An arginine on one of the target's loops stands out at this site. In the starting antibody Fv, heavy-chain aspartates pair with its charge while residues from both chains rest against it. The target is UPF0235 protein KBB96_19060 from Verrucomicrobiae, possibly just one domain of it.

Target sequence: MKLVVLAVPNASRSEISGWEDDPRAGRVLRVRIAAPPVEGKANAALRDFLAKSLGLSKAAVVLEKGDGSRVKTFRIPDGTALP

Starting Fv: VH: QVQLQESGPGLVKPSETLSLTCTVSGGSIKADILYWGWIRQPPGKGLEWIGSIKYGGSPTYNPSLKSRVTISVDTSKNQFSLKMNSMTAADTAVYYCARLDDDGMGANSDRSILLFDYWGQGTLVTVSS VL: QSALTQPPSVSGAPGQRVAISCTGSSANSGGGYDIHWYQQLPRTAPKLLIYGNSDRASGVPDRFSGSQSGTSASLVITGLQPEDEADYFCQSSDSKTRYSVFGTGTKVTVL

The predicted pose of the binder on its target:
Amino acid sequence: MKLVVLAVPNASRSEISGWEDDPRAGRVLRVRIAAPPVEGKANAALRDFLAKSLGLSKAAVVLEKGDGSRVKTFRIPDGTALP
Amino acid sequence: QVQLQESGPGLVKPSETLSLTCTVSGGSIKADILYWGWIRQPPGKGLEWIGSIKYGGSPTYNPSLKSRVTISVDTSKNQFSLKMNSMTAADTAVYYCARLDDDGMGANSDRSILLFDYWGQGTLVTVSS
Amino acid sequence: QSALTQPPSVSGAPGQRVAISCTGSSANSGGGYDIHWYQQLPRTAPKLLIYGNSDRASGVPDRFSGSQSGTSASLVITGLQPEDEADYFCQSSDSKTRYSVFGTGTKVTVL
Repeated sequence: MKLVVLAVPNASRSEISGWEDDPRAGRVLRVRIAAPPVEGKANAALRDFLAKSLGLSKAAVVLEKGDGSRVKTFRIPDGTALP
Repeated sequence: QVQLQESGPGLVKPSETLSLTCTVSGGSIKADILYWGWIRQPPGKGLEWIGSIKYGGSPTYNPSLKSRVTISVDTSKNQFSLKMNSMTAADTAVYYCARLDDDGMGANSDRSILLFDYWGQGTLVTVSS
Repeated sequence: QSALTQPPSVSGAPGQRVAISCTGSSANSGGGYDIHWYQQLPRTAPKLLIYGNSDRASGVPDRFSGSQSGTSASLVITGLQPEDEADYFCQSSDSKTRYSVFGTGTKVTVL
């Protein structure tokens, strides 16, 4: 299944902020990440945080689209419980 | 949902100061990666970026307008505003407020990518005696 | 700040393909800037259409596509529809200076 995330880097703490409508991607899960948006640090922190928050292995959270963008599309196992 | 609404006078006399306010609803003006901007469009013509401001930061202005423009934020009202001095007939335009999103996040991220993701409906300002 | 030049107008019959170029300095073509596109329907505010050179915004039909090569970006509309009659603007920004520049604009006319 696909999960579309709007990432907010440089946050004071990592947290899921909730669902919202985004002009670029429509319905997105807003996720704040306590990592800078450089050298892949925020991307790695985001994947790790999502895996932990969703009860998934890191390998089960696959970034499909948005490597350079704050709008990220992940593939996760079907039936994953979402917040 | 985020919404932006311009307010201010539709008519300004030559040499006077235009003052416009943009009210942001459905979101906070204090967001760290967002910028708040003003754009204008003379009737039948193209878009001209006027300037942008980030909460807690200094404004950035179009160099061609910099000497006459001030952009500021009022966090208590969740608003940002535009003042433009010394108005002339050439400044007659629709004025838009907009939200700019800094979209850059990745391995090669020494660049940042600002785009205009929400726009107000626009307000016509006519400069006439 | 770089200038972005677009043709003033393009036209096509329904079902046809039109292309809009956006040409600027070398900074537009891979010096670290993405090109975004906006559609402005008559008497409305601009709306984000394409971001990051090629990504369609939410609700944008797949007949709209964007690309970048060299010093130029392009917006292509295939299967042209009457509702596509609008003004189209490209845009780039530099987040270090925070300067933004819009293209000169292109009117698309559906014949």

Numbering is sequential along each chain, which makes that arginine target R24. Nearby, heavy-chain CDR-H3 runs along target S69 and R70. All structures and binding outcomes here are computational estimates, and none has been measured. Each mutant is compared with the parent sequence, meaning the best design so far.

Q: Heavy-chain G106, in CDR-H3, forms a backbone hydrogen bond with target G40. What does G106F do?

A: Predicted binding is about the same, so glycine stays. The ring packs against target G68, but the G40 bond goes, as do bonds from heavy-chain M105 to target S69 and K72. Gains and losses may cancel.

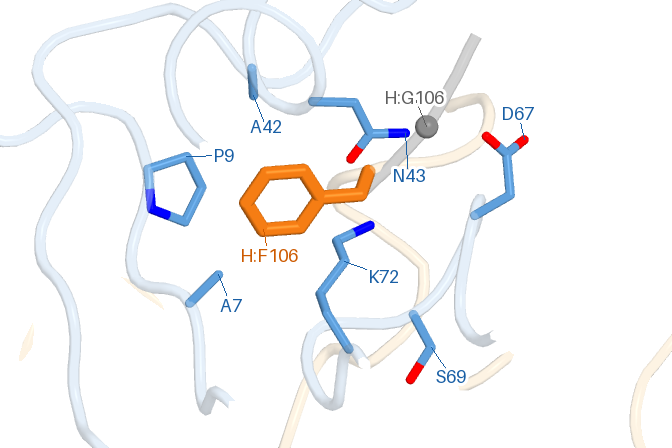
Heavy-chain G106F near target A42, N43 and D67, with the old side chain gray, the new one orange and target residues blue. Each close-up shows one of several predicted models, with close polar atoms joined by dashes; the discussion ignores those that don't recur across predictions.

Q: Light-chain S58, in CDR-L2, bonds backbone to backbone with target P23 and R24 and leans on A25. How does S58I fare?

A: The calculation shows no real preference, and serine stays. Isoleucine covers target P23 through G26 but loses the P23 hydrogen bond, perhaps an even trade.

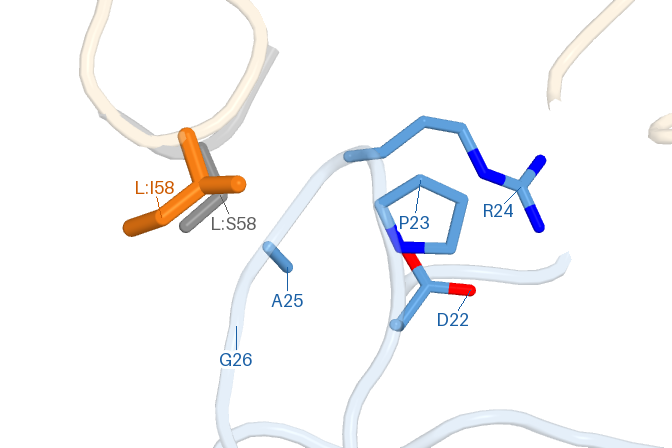
Light-chain S58I beside the target loop from D22 to G26.

Q: Light-chain A57, also in CDR-L2, only grazes target P23 and R24. What about A57F?

A: It is predicted to weaken binding and is dropped. No reliable pose emerges, so there are no contacts to read. The ring may simply lack room.

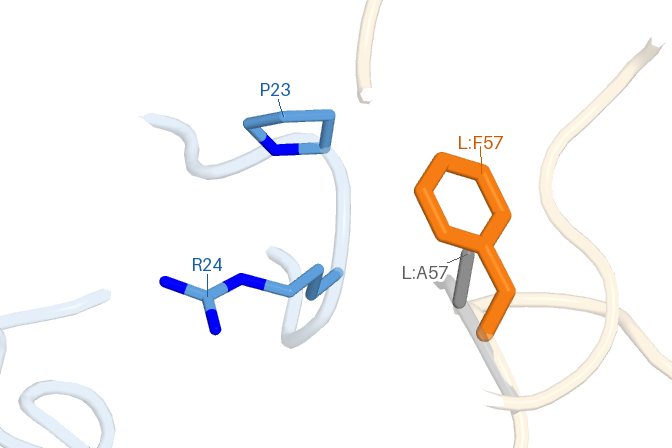
Light-chain A57F with target P23 and R24.

Q: And light-chain A57Q, putting a flexible polar group at that same light contact?

A: This is also disfavored by the calculation, again without a trustworthy pose, so alanine stays. With both aromatic and polar replacements faring worse, size is the likelier problem.

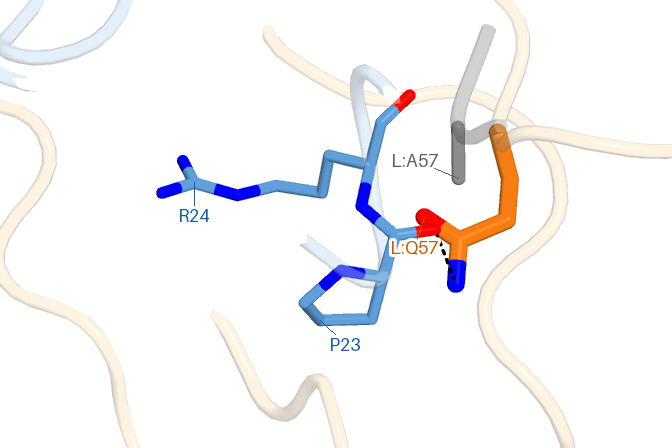
Light-chain A57Q with target P23 and R24.

Q: Back at light-chain S58, with its backbone bonds to target P23 and R24, what does S58F do?

A: It is predicted to strengthen binding and becomes the parent sequence. Phenylalanine keeps both bonds and lies across target A25 and G26, while heavy-chain G106 gains a backbone bond to target P37. A flat ring probably covers these small residues without disturbing the backbone pairing, as branched isoleucine seems to.

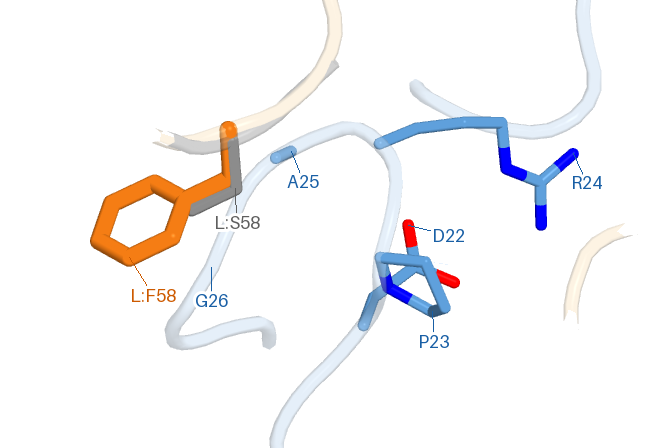
Light-chain S58F against target P23, R24, A25 and G26.

Q: Light-chain Y51, a framework residue, rests against target R24. What happens with Y51R?

A: The mutant is predicted to bind far worse, and tyrosine stays. The pose is too uncertain to interpret, but the swap removes a ring well suited to stacking on arginine and likely sets positive charge against positive charge.

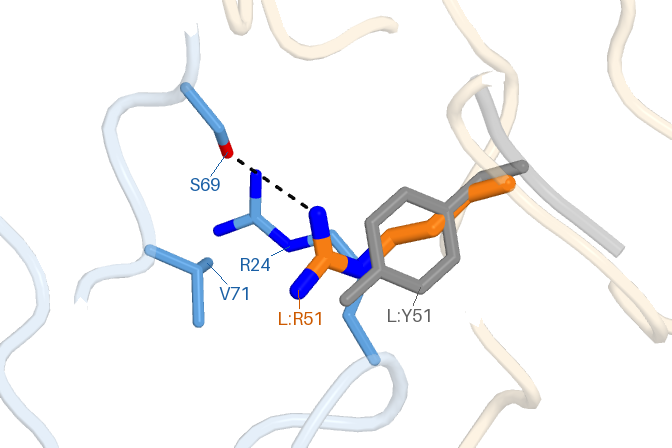
Light-chain Y51R near target R24, S69 and V71.

Q: In the current parent sequence, heavy-chain G106 makes backbone bonds with target P37 and E39. How does G106T do?

A: It is predicted to impair binding and is set aside. Threonine loses those bonds and only brushes the target, while heavy-chain M105 loses contact with target P37 and its bond to K72. Threonine may cost the loop its glycine flexibility without the compensating packing that phenylalanine offered.

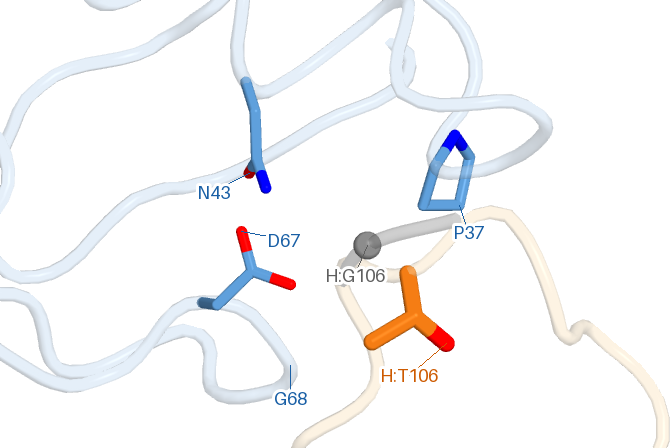
Heavy-chain G106T among target P37, N43, D67 and G68.

Q: Heavy-chain M105, in CDR-H3, nestles among target A7, P9, P37, A42, L46, R70 and K72. What about M105Y?

A: The calculation disfavors it, so methionine stays. Tyrosine touches the same residues and adds hydrogen bonds to the backbone of target A42 and S69, though the K72 bond disappears. The contacts don't clearly explain the result, but this largely nonpolar pocket may prefer a flexible chain to a rigid ring with a hydroxyl.

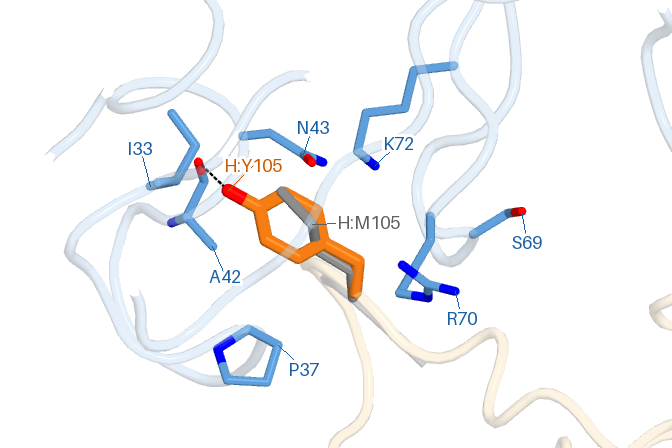
Heavy-chain M105Y among target P37, A42, N43, R70 and K72.

Q: Light-chain F58 covers target A25 and G26 and bonds with the P23 and R24 backbone. What does F58Y change?

A: Predicted binding holds steady, and phenylalanine is kept. The contacts are identical, suggesting that the ring does the work and the hydroxyl adds little.

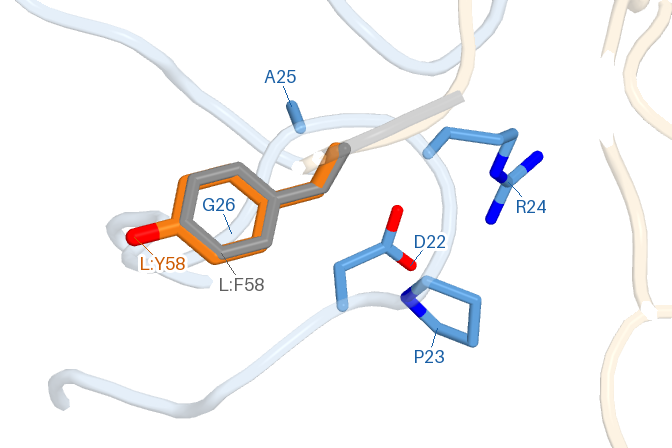
Light-chain F58Y beside target residues D22 to G26.

Q: Light-chain Y51 still sits against target R24. How does Y51W fare?

A: This swap is predicted to improve binding and joins the parent sequence. Tryptophan keeps the R24 contact and reaches target V71, and heavy-chain L115 packs against R24 too. The broader ring plausibly gives the arginine more aromatic surface while covering the nonpolar valine.

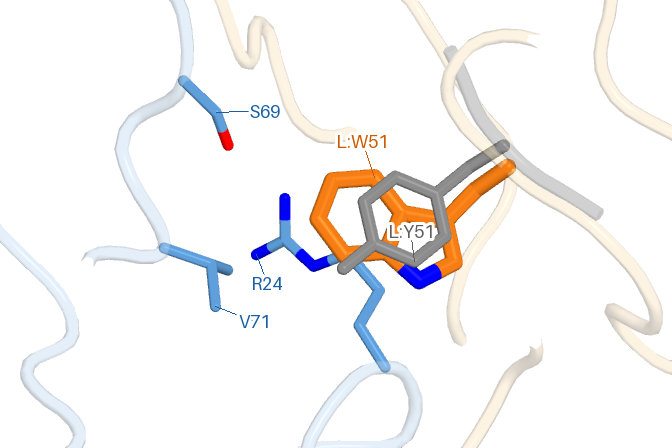
Light-chain Y51W with target R24, S69 and V71.

Q: Heavy-chain D32, in CDR-H1, forms a salt bridge with target R32 in this parent sequence. What does D32N do?

A: Predicted binding is essentially unchanged, and aspartate stays. Asparagine makes no consistent contact with the target, so the bridge probably contributes little.

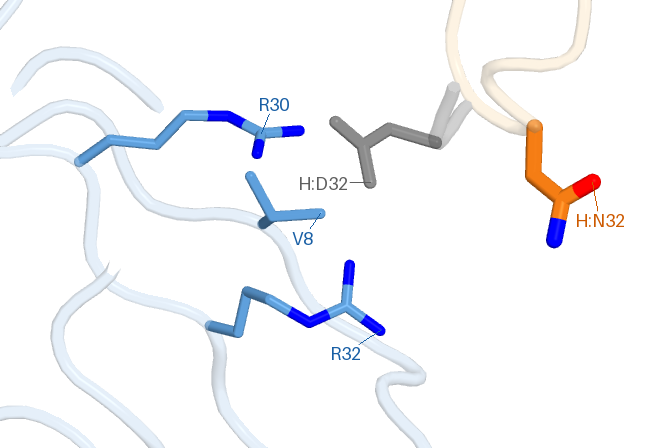
Heavy-chain D32N near target V8, R30 and R32.

Q: Heavy-chain G106 now bonds with the backbone of target P37. What does G106F do with light-chain F58 and W51 in place?

A: The calculation is again indifferent, so glycine remains. The ring packs against target P37 through E39, D67 and G68, and heavy-chain A107 takes over the P37 bond. Heavy-chain M105 again loses its bonds to target S69 and K72, which may offset the packing.

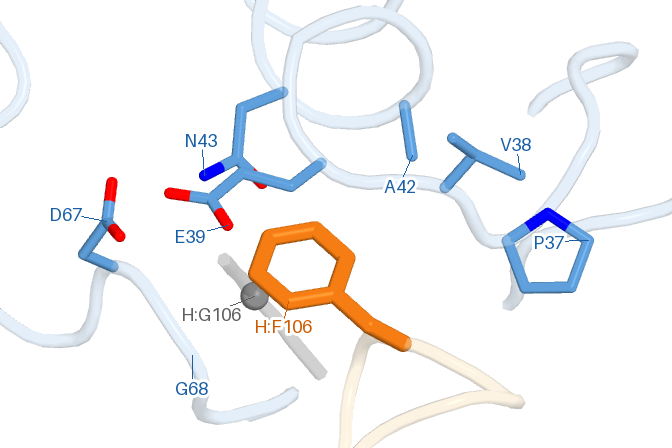
Heavy-chain G106F near target P37, V38, E39, D67 and G68, with the old binder laid onto the new pose.

Q: Heavy-chain D117, in CDR-H3, touches target P23 and lies near the like charge of target D22. What about D117E?

A: It is predicted to bind worse and is not kept. Glutamate gains a salt bridge with target R24 but gives up P23 and remains near D22. Since heavy-chain D101 and D103 already pair with R24, another acid may not repay the lost packing.

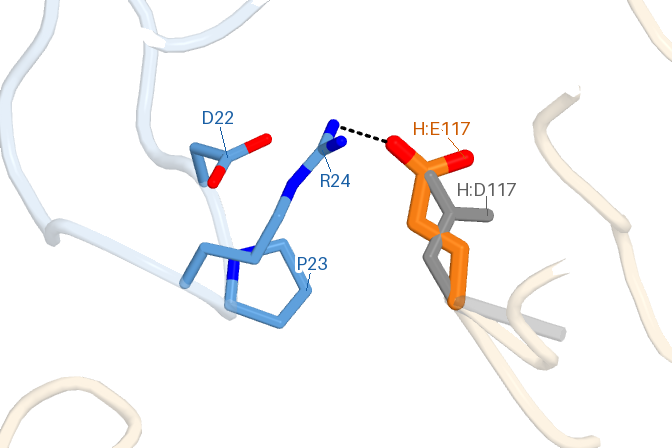
Heavy-chain D117E with target D22, P23 and R24.

Q: Heavy-chain D32 still pairs with target R32. How does D32E fare?

A: Binding is predicted to stay level, so aspartate remains. Glutamate keeps the bridge and also touches target V8. Neither removing nor extending the charge matters much, suggesting a peripheral contact.

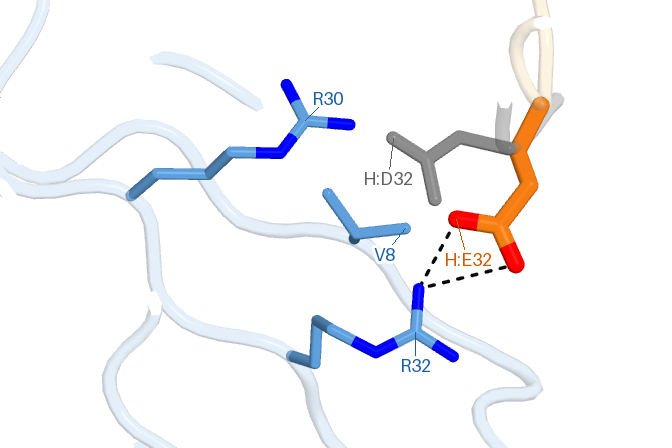
Heavy-chain D32E near target V8, R30 and R32.

Q: Heavy-chain G104, in CDR-H3, only skims target P37, G68 and R70. What does G104Y do?

A: It is favored by the calculation and carried forward. Tyrosine packs against target G68, and the neighboring residues gain contacts: heavy-chain M105 reaches target N43, while heavy-chain G106 and A107 form backbone bonds with target G40 and E39, respectively. The ring probably covers exposed target backbone and helps settle the loop.

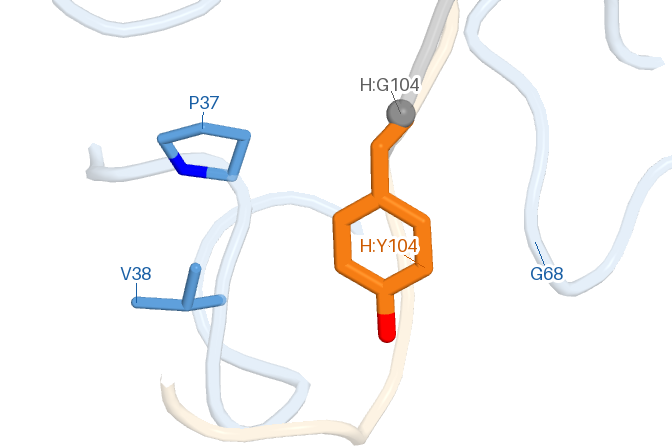
Heavy-chain G104Y with target P37, V38 and G68.

The best design combines light-chain S58F and Y51W with heavy-chain G104Y. It is predicted to bind far better than the starting Fv, with a confidently modelled interface.

Final Fv: VH: QVQLQESGPGLVKPSETLSLTCTVSGGSIKADILYWGWIRQPPGKGLEWIGSIKYGGSPTYNPSLKSRVTISVDTSKNQFSLKMNSMTAADTAVYYCARLDDDYMGANSDRSILLFDYWGQGTLVTVSS VL: QSALTQPPSVSGAPGQRVAISCTGSSANSGGGYDIHWYQQLPRTAPKLLIWGNSDRAFGVPDRFSGSQSGTSASLVITGLQPEDEADYFCQSSDSKTRYSVFGTGTKVTVL

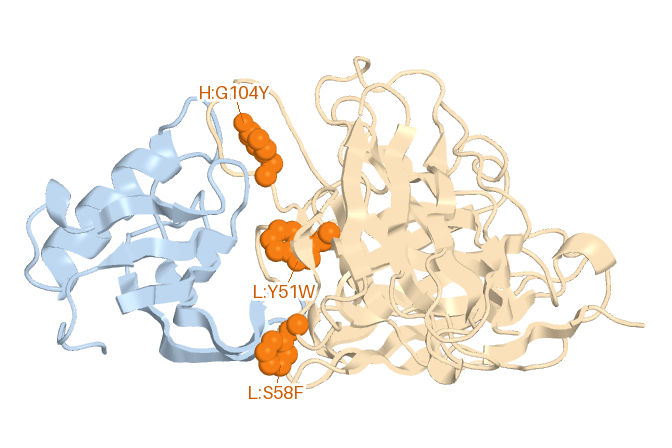
The final complex, with the target pale blue, the binder pale orange and side chains that differ from the start as orange spheres.

For this target, the predictions favor acids and aromatic rings around its arginines. Heavy-chain D101 and D103, never varied here, pair with target R24, and D101 also pairs with target R70. A broad ring at light-chain 51 spans target R24 and V71. Phenylalanine or tyrosine suits light-chain 58, over target A25 and G26, and tyrosine suits heavy-chain 104, against target G68. Flexible methionine at heavy-chain 105 fills the pocket around target A7, P9, A42 and L46, while the backbone that follows bonds with target P37, E39 and G40.

The predictions disfavor positive charge at light-chain 51 and bulk at light-chain 57. On the heavy chain, they disfavor tyrosine at 105, threonine at 106 and a longer acid at 117. Extra contacts or salt bridges alone do not ensure better predicted binding: the favored swaps all add aromatic surface while preserving the backbone pairing around them.